# Interface replacements in a minibinder against a HAD hydrolase-like protein

The target, a HAD hydrolase-like protein from Latilactobacillus sakei: MAYQNAIWDFDGTLYDTYPVMLKALVAVYQQQQVPVDQDALYKAIKQTSIKKMLQALADQTGTAFATLDQQYHQLEAKTQIAPQPYPGAAAILERVSQTGRNFLMTHRDTAAQKYLAEHHLDQYFTEIVTSQNGFARKRRRTV

The starting minibinder, of 85 residues: MVKVRIIKSFYKKKKKNIYLINEIDDEIVEQLAKKHTGFKVFEFENGDFVVVPDNSDFDEDEIERAARIALRSLKKEKKKKKKKK

Modelled complex:
Amino acid sequence: MAYQNAIWDFDGTLYDTYPVMLKALVAVYQQQQVPVDQDALYKAIKQTSIKKMLQALADQTGTAFATLDQQYHQLEAKTQIAPQPYPGAAAILERVSQTGRNFLMTHRDTAAQKYLAEHHLDQYFTEIVTSQNGFARKRRRTV
Amino acid sequence: MVKVRIIKSFYKKKKKNIYLINEIDDEIVEQLAKKHTGFKVFEFENGDFVVVPDNSDFDEDEIERAARIALRSLKKEKKKKKKKK
């Protein structure tokens, strides 16, 4: 059977970015002196998004969303945890590449391409489509 | 357990399901089920597809636009291949 062309999201699709996101979010909670339940935060990130979690924290603390968003991204950039591809990511990308093409769509800037290259997955992609290519009408984490 | 959701394709009639990872080894699917929340799959009429996590906040307009941008580059490459062959 021939696979068609596939367009993949990066976060939570090809790469397990949740440990990195959790560590950064925990650190933001600690800076705001809000009690941390890591298991609850982990589940909440997976059920919603970092943006929604930061907005909820802003509402709870009175701190501006923009301040928390900046803190989150600074802390995420400093994390020692590099995201890893999910098991099976290489296998499915290779399988698609036999009969079609792989494309990445992401709200991230160049960081996604860096991780793909480090794990030798970049070879499977014809093009990376970012929010700068005009597919997004609303701002996401990459802006 | 990996959940795959099939969302109506912008270009598809409701006749076809997509199984994103039906050819991957059971061991790999089992590892995905331990960590992954599952996928949403958007299928177009020609069988091209977009894969996002179940909790994705990409809306349908963003998904369609990203796919159109990506597939335009493929049309350019197809023309180059036909000219060389």

In the starting model, the binder's second strand paired with the target's backbone at N5, I7 and D9. Binder helix 1 lay beside target Y86 and P87, while helix 2 covered target F103, M105, V129 and F135. None of these binders was made or assayed; all structures and binding effects are predictions. Each mutant was built on and compared with the template, the best design up to that point.

## The helices and neighboring loops

The first mutant, K35M, replaced a helix 1 lysine that rested against target Y86. It was predicted to stabilize the complex and became the template. The methionine reached target G88 and A89, small residues that probably suited a nonpolar neighbor better than a charged one.

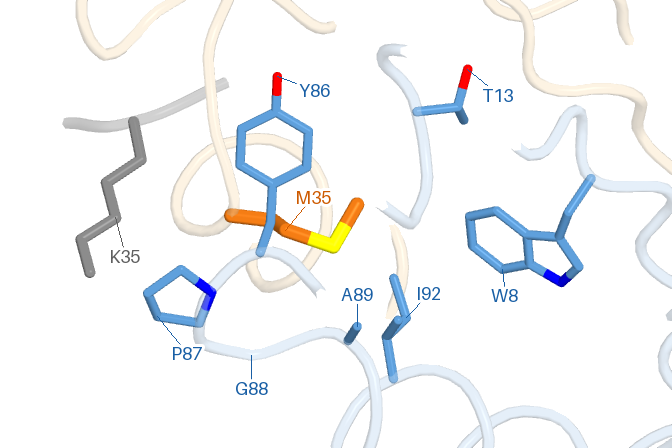
K35M, with the old side chain (gray) overlaid on the new (orange) near target Y86, G88 and A89 (blue). Dashes in these pictures mark polar contacts in a single prediction; only those that persist from model to model count as bonds in the text.

I24E, T37P and S73R came together. Binder I24 had grazed target Q4, T37 had no lasting partner, and S73 in helix 2 hydrogen-bonded to target E127. The calculation favored the mutant, and all three replacements were kept. R73 formed a salt bridge with target E127, while neither new loop residue held a contact. The charge pair was a plausible cause, though it was not tested alone.

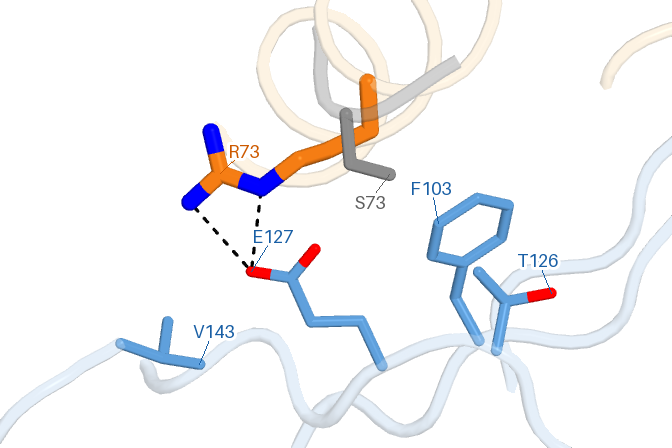
S73R beside target F103 and E127.

N55S shortened a loop residue that hydrogen-bonded to target Y18 and the backbone of I45 and T48. The modelled interaction weakened. Serine touched target K46 and Q47 without making those bonds, probably because it lacked the reach of the amide.

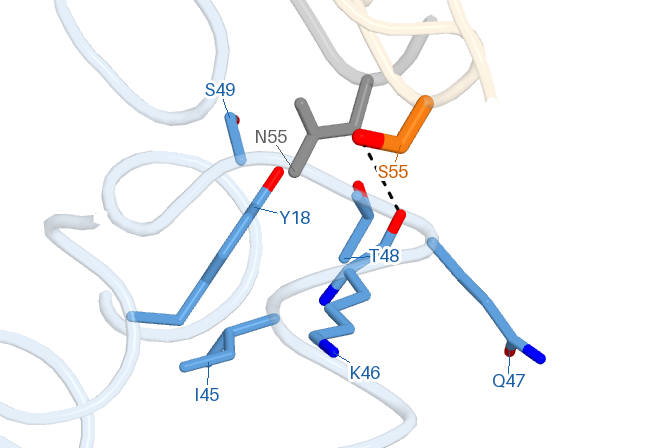
N55S among target Y18, I45, K46 and Q47.

The next mutant combined E27W and Q31R in helix 1 with E43K in strand 1. E27 had formed a salt bridge with target R95, Q31 touched target I92 and R95, and E43 touched target Y3. This combination ranked lower. W27 contacted target R95 and V96 without the salt bridge, R31 brought a positive charge near that same arginine, and K43 lost hold of the target. Poorer charge matching may have contributed.

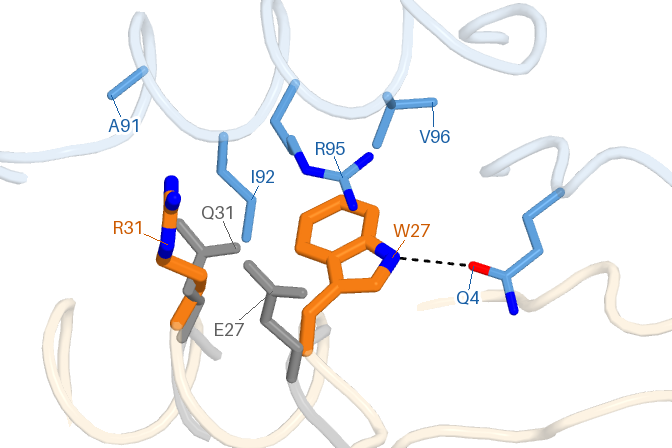
E27W and Q31R near target I92, R95 and V96.

I6M and E62I altered peripheral residues: I6, in a loop, brushed target Y3, and E62, in helix 2, skimmed target M105, H107, S131 and Q132. The pair was predicted to be strongly deleterious. Both new side chains remained marginal to the interface, so their contacts did not explain the large loss.

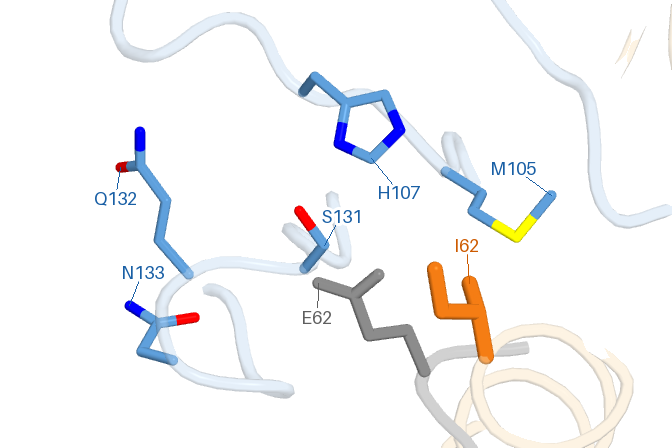
E62I near target M105, H107 and S131.

## The strands and their flanks

P53Y was paired with L74H. The strand 2 proline had lain against target D9 and G12, and the helix 2 leucine against target N5, R101 and F103. The calculation strongly disfavored the mutant. Although H74 hydrogen-bonded to target R101, the binder shifted, losing contacts with target Y3 and the salt bridge to R95. Either ring may have been hard to accommodate.

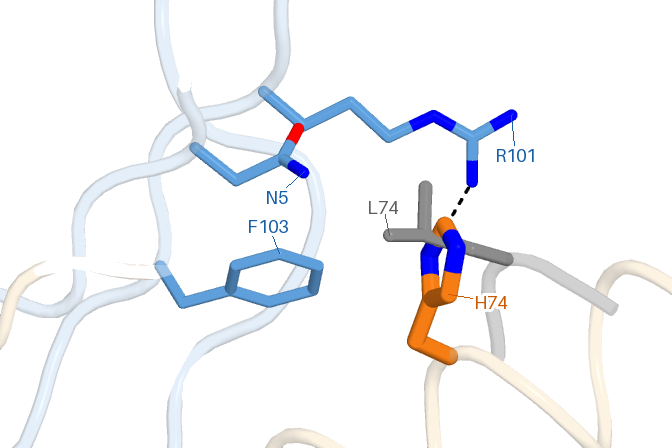
L74H beside target N5, R101 and F103.

E43R reversed the charge of the strand 1 glutamate that touched target Y3. The replacement was predicted to destabilize the complex. Arginine found no steady partner, and binder G47 lost its backbone hydrogen bond to target Q4, suggesting a looser hold on the target's N-terminal segment.

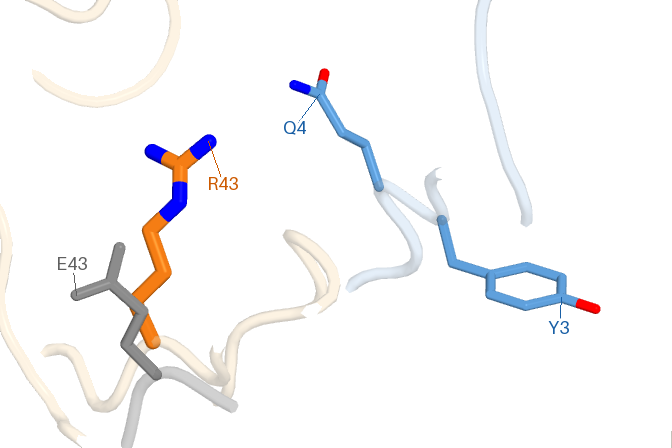
E43R near target Y3 and Q4.

H36F and E77Q followed. The loop histidine had touched target Y86 and hydrogen-bonded to the backbone of G12 and T13, while E77 in helix 2 formed a salt bridge with target R101. The mutant ranked far lower. It could not be placed reliably on the target, so its contacts were unknown. A poorly fitting phenyl ring or the missing charge could have been responsible.

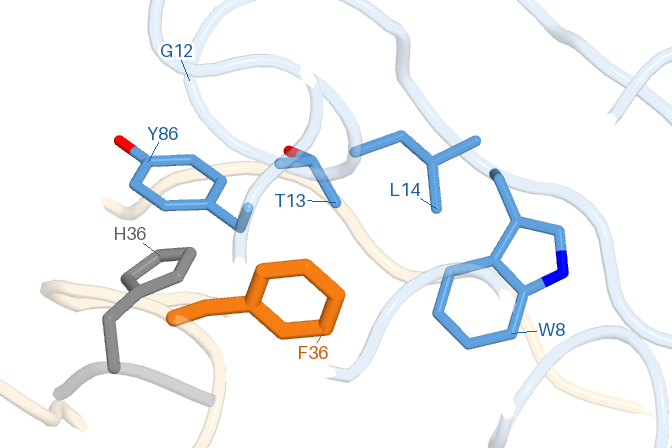
H36F with target G12, T13 and Y86.

E43Q removed the charge beside target Y3 while roughly preserving the side chain's shape. The modelled interaction became weaker, and glutamine did not keep the contact. Since lysine and arginine had lost it too, the acidic group itself probably helped organize this corner.

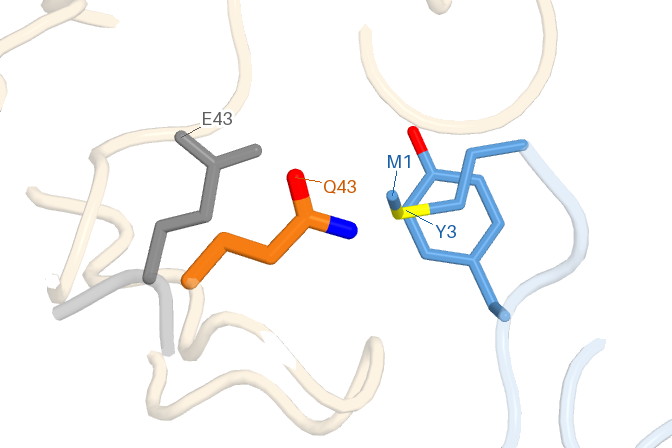
E43Q near target M1 and Y3.

H36I came with D48F, replacing the histidine bonded to the backbone of target G12 and T13 and a strand 2 aspartate bonded to target N5. The pair was predicted to be beneficial and entered the template. I36 rested on target T13, and F48 spread across target N5, I7 and F103. Added nonpolar burial apparently outweighed the lost hydrogen bonds, although neither replacement could be credited separately.

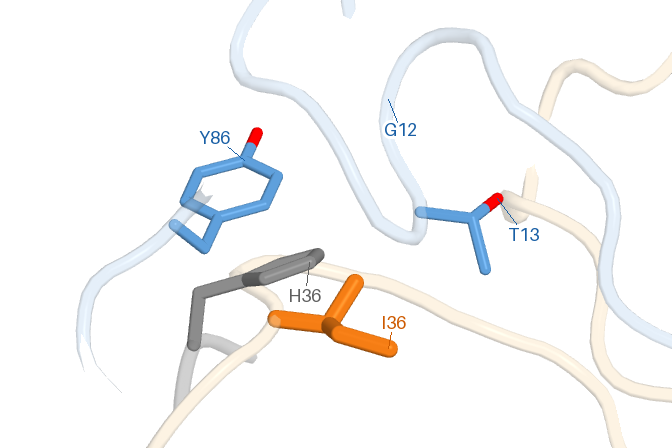
H36I beside target G12, T13 and Y86.

L32Y and V52A changed a helix 1 leucine touching target W8 and a strand 2 valine touching target D9. A large destabilization was predicted. Y32 left the tryptophan for target G88, A89 and I92 and bonded to the backbone of T13, while A52 still met target D9. Contacts with target Y3 and the salt bridge to R95 were lost, perhaps because the bulkier tyrosine displaced helix 1.

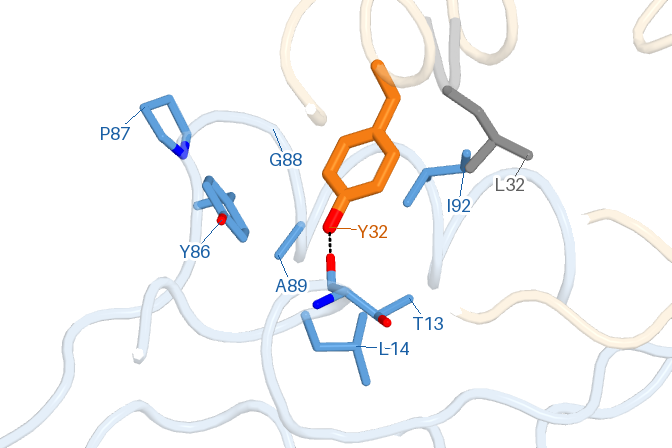
L32Y among target T13, G88, A89 and I92.

Q31F and R65Y put an aromatic ring in each helix, where Q31 had touched target I92 and R65 target F135. The calculation disfavored them. F31 added target G88 and A89 to its neighbors, and Y65 bonded to the backbone of target N133. Binder M35, however, lost target G88 and A89, suggesting that F31 competed for an occupied surface.

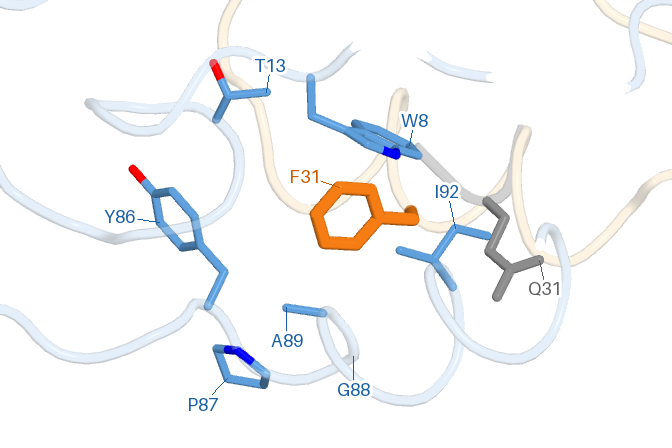
Q31F facing target G88, A89 and I92.

F48Y and E62F replaced the ring lying on target N5, I7 and F103 and the glutamate at the fringe of target M105 and S131. The modelled interaction grew much weaker. Y48 kept the same partners, and F62 settled against target M105 and S131. These contacts offered no clear cause, though burying a hydroxyl or removing the glutamate might have been costly.

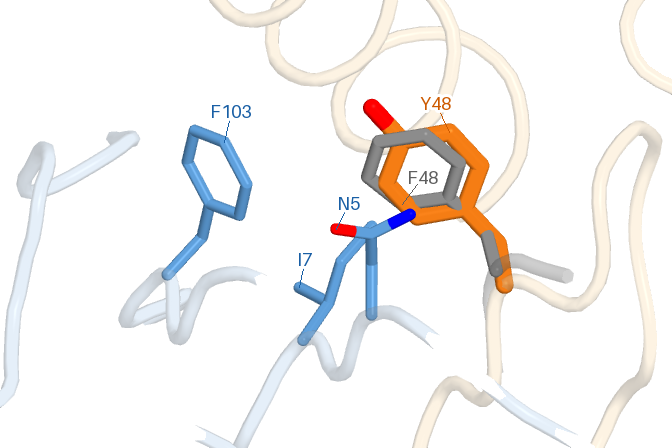
F48Y against target N5, I7 and F103.

V51H changed a central strand 2 residue whose backbone paired with target I7 and D9 and whose side chain met target W8 and T13. This single replacement was predicted to be highly deleterious, and no dependable bound arrangement emerged. Valine is compact and favors strands; the larger, polar histidine probably disrupted both side-chain fit and backbone pairing.

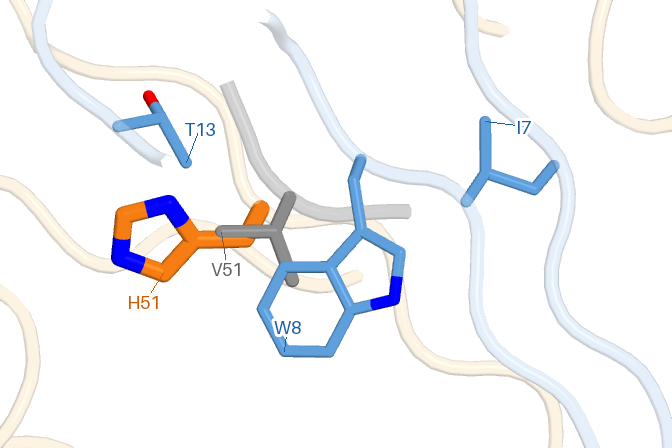
V51H with target I7, W8 and T13.

## The loops and the inner face of helix 2

P37Y, N46Y and G47S all fell in loops. P37 had touched target Y86, N46 made a backbone hydrogen bond to target N5, and G47 paired with the backbone of target Q4 and N5. The mutant ranked far below the template. Those bonds survived and S47 reached target Y3, but Y37 had no stable contact, and binder D26 and I28 lost target Y3. Giving up the distinctive backbone geometry of proline or glycine may have strained the loops.

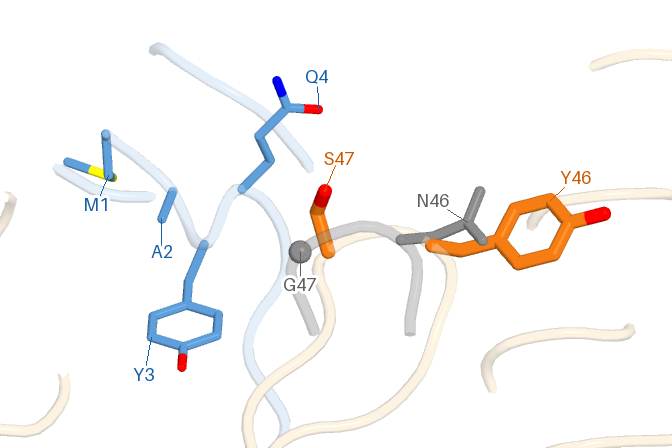
G47S and N46Y near target Y3 and Q4.

F48R and A66I replaced the phenylalanine covering target N5, I7 and F103 and a helix 2 alanine facing target M105 and F135. Together they were strongly disfavored by the calculation. I66 reached target I7, M105 and V129, but R48 only grazed target N5, and binder G47 lost its backbone pairing. A charge probably suited this largely nonpolar patch poorly, and crowding by isoleucine was also possible.

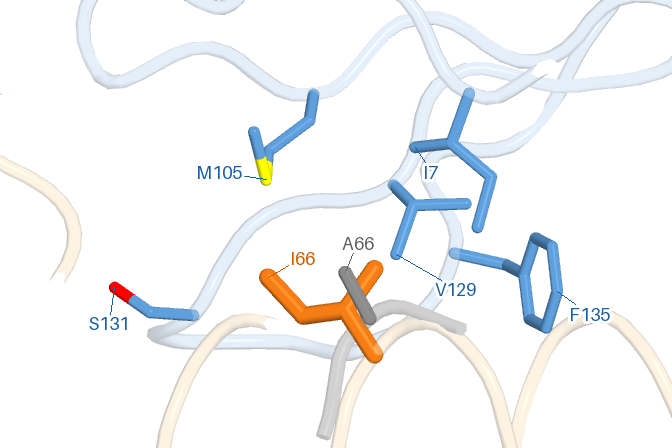
A66I among target I7, M105, V129 and F135.

D26P, I63F and E77N altered a loop contact with target Y3, a faint helix 2 contact with target M105, and the salt bridge to target R101, respectively. They were predicted to destabilize the complex greatly. With no reliable placement of the binder, the cause remained open, although both mutants lacking E77 had now behaved this way.

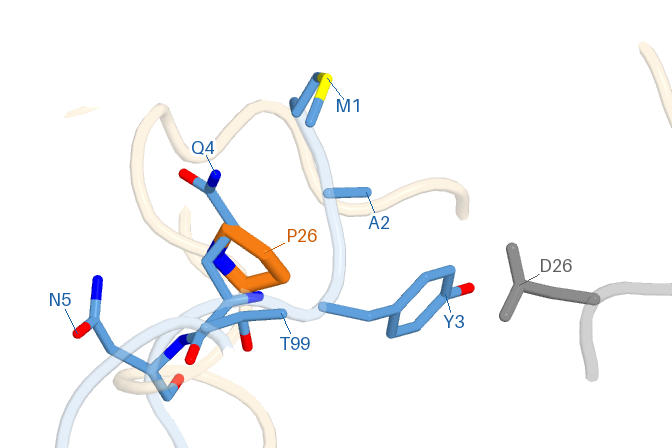
D26P, overlaid on the template's pose, near target Y3, Q4 and N5.

G38N added a side chain to a loop glycine that had no persistent target contact. It was predicted to be about neutral, and the template was retained. Asparagine also stayed clear of the target, which probably explained the lack of effect.

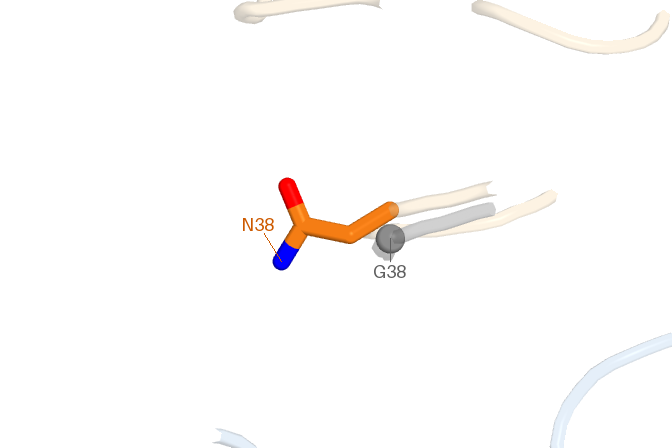
G38N, with no target residue close enough to be shown.

## The interface as a whole

The best design carried I24E, K35M, H36I, T37P, D48F and S73R. It ranked far higher than the starting binder, and its interface was predicted with confidence.

Its sequence: MVKVRIIKSFYKKKKKNIYLINEEDDEIVEQLAKMIPGFKVFEFENGFFVVVPDNSDFDEDEIERAARIALRRLKKEKKKKKKKK

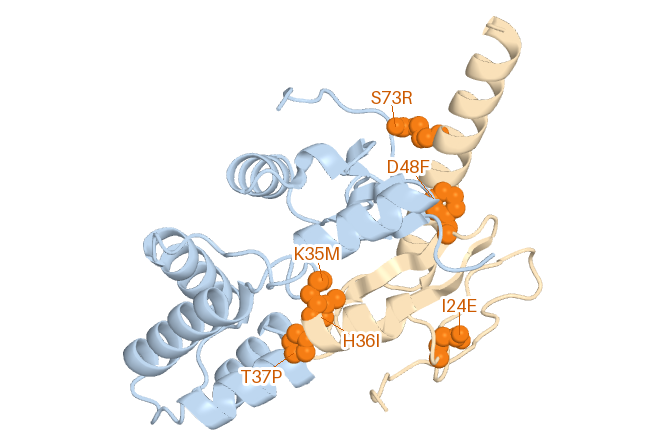
The final complex, with the target pale blue, the binder pale orange and the replaced side chains as orange spheres.

The predictions favored a binder whose G47, F49 and V51 paired with the target's backbone between Q4 and D9, with a compact nonpolar side chain at position 51. Around this core they favored hydrophobic residues: M35 against target G88 and A89 and, as a pair, I36 against target T13 and F48 over target I7 and F103. At the edges, the preferred binder residues were polar: an amide at 55 for hydrogen bonding, glutamate at 43, and E27, R73 and E77 opposite target R95, E127 and R101, although the evidence for these salt bridges came only from combined replacements.

The calculation disfavored histidine at binder position 51, serine at 55 and loss of the acid at 43. Combinations that put tyrosine or arginine at 48, aromatic rings at 31 or 32, or nonpolar residues at 62 also ranked lower. Larger side chains often gained local contacts while established ones disappeared elsewhere, so the predictions favored adding nonpolar surface only where the rest of the interface could stay largely in place.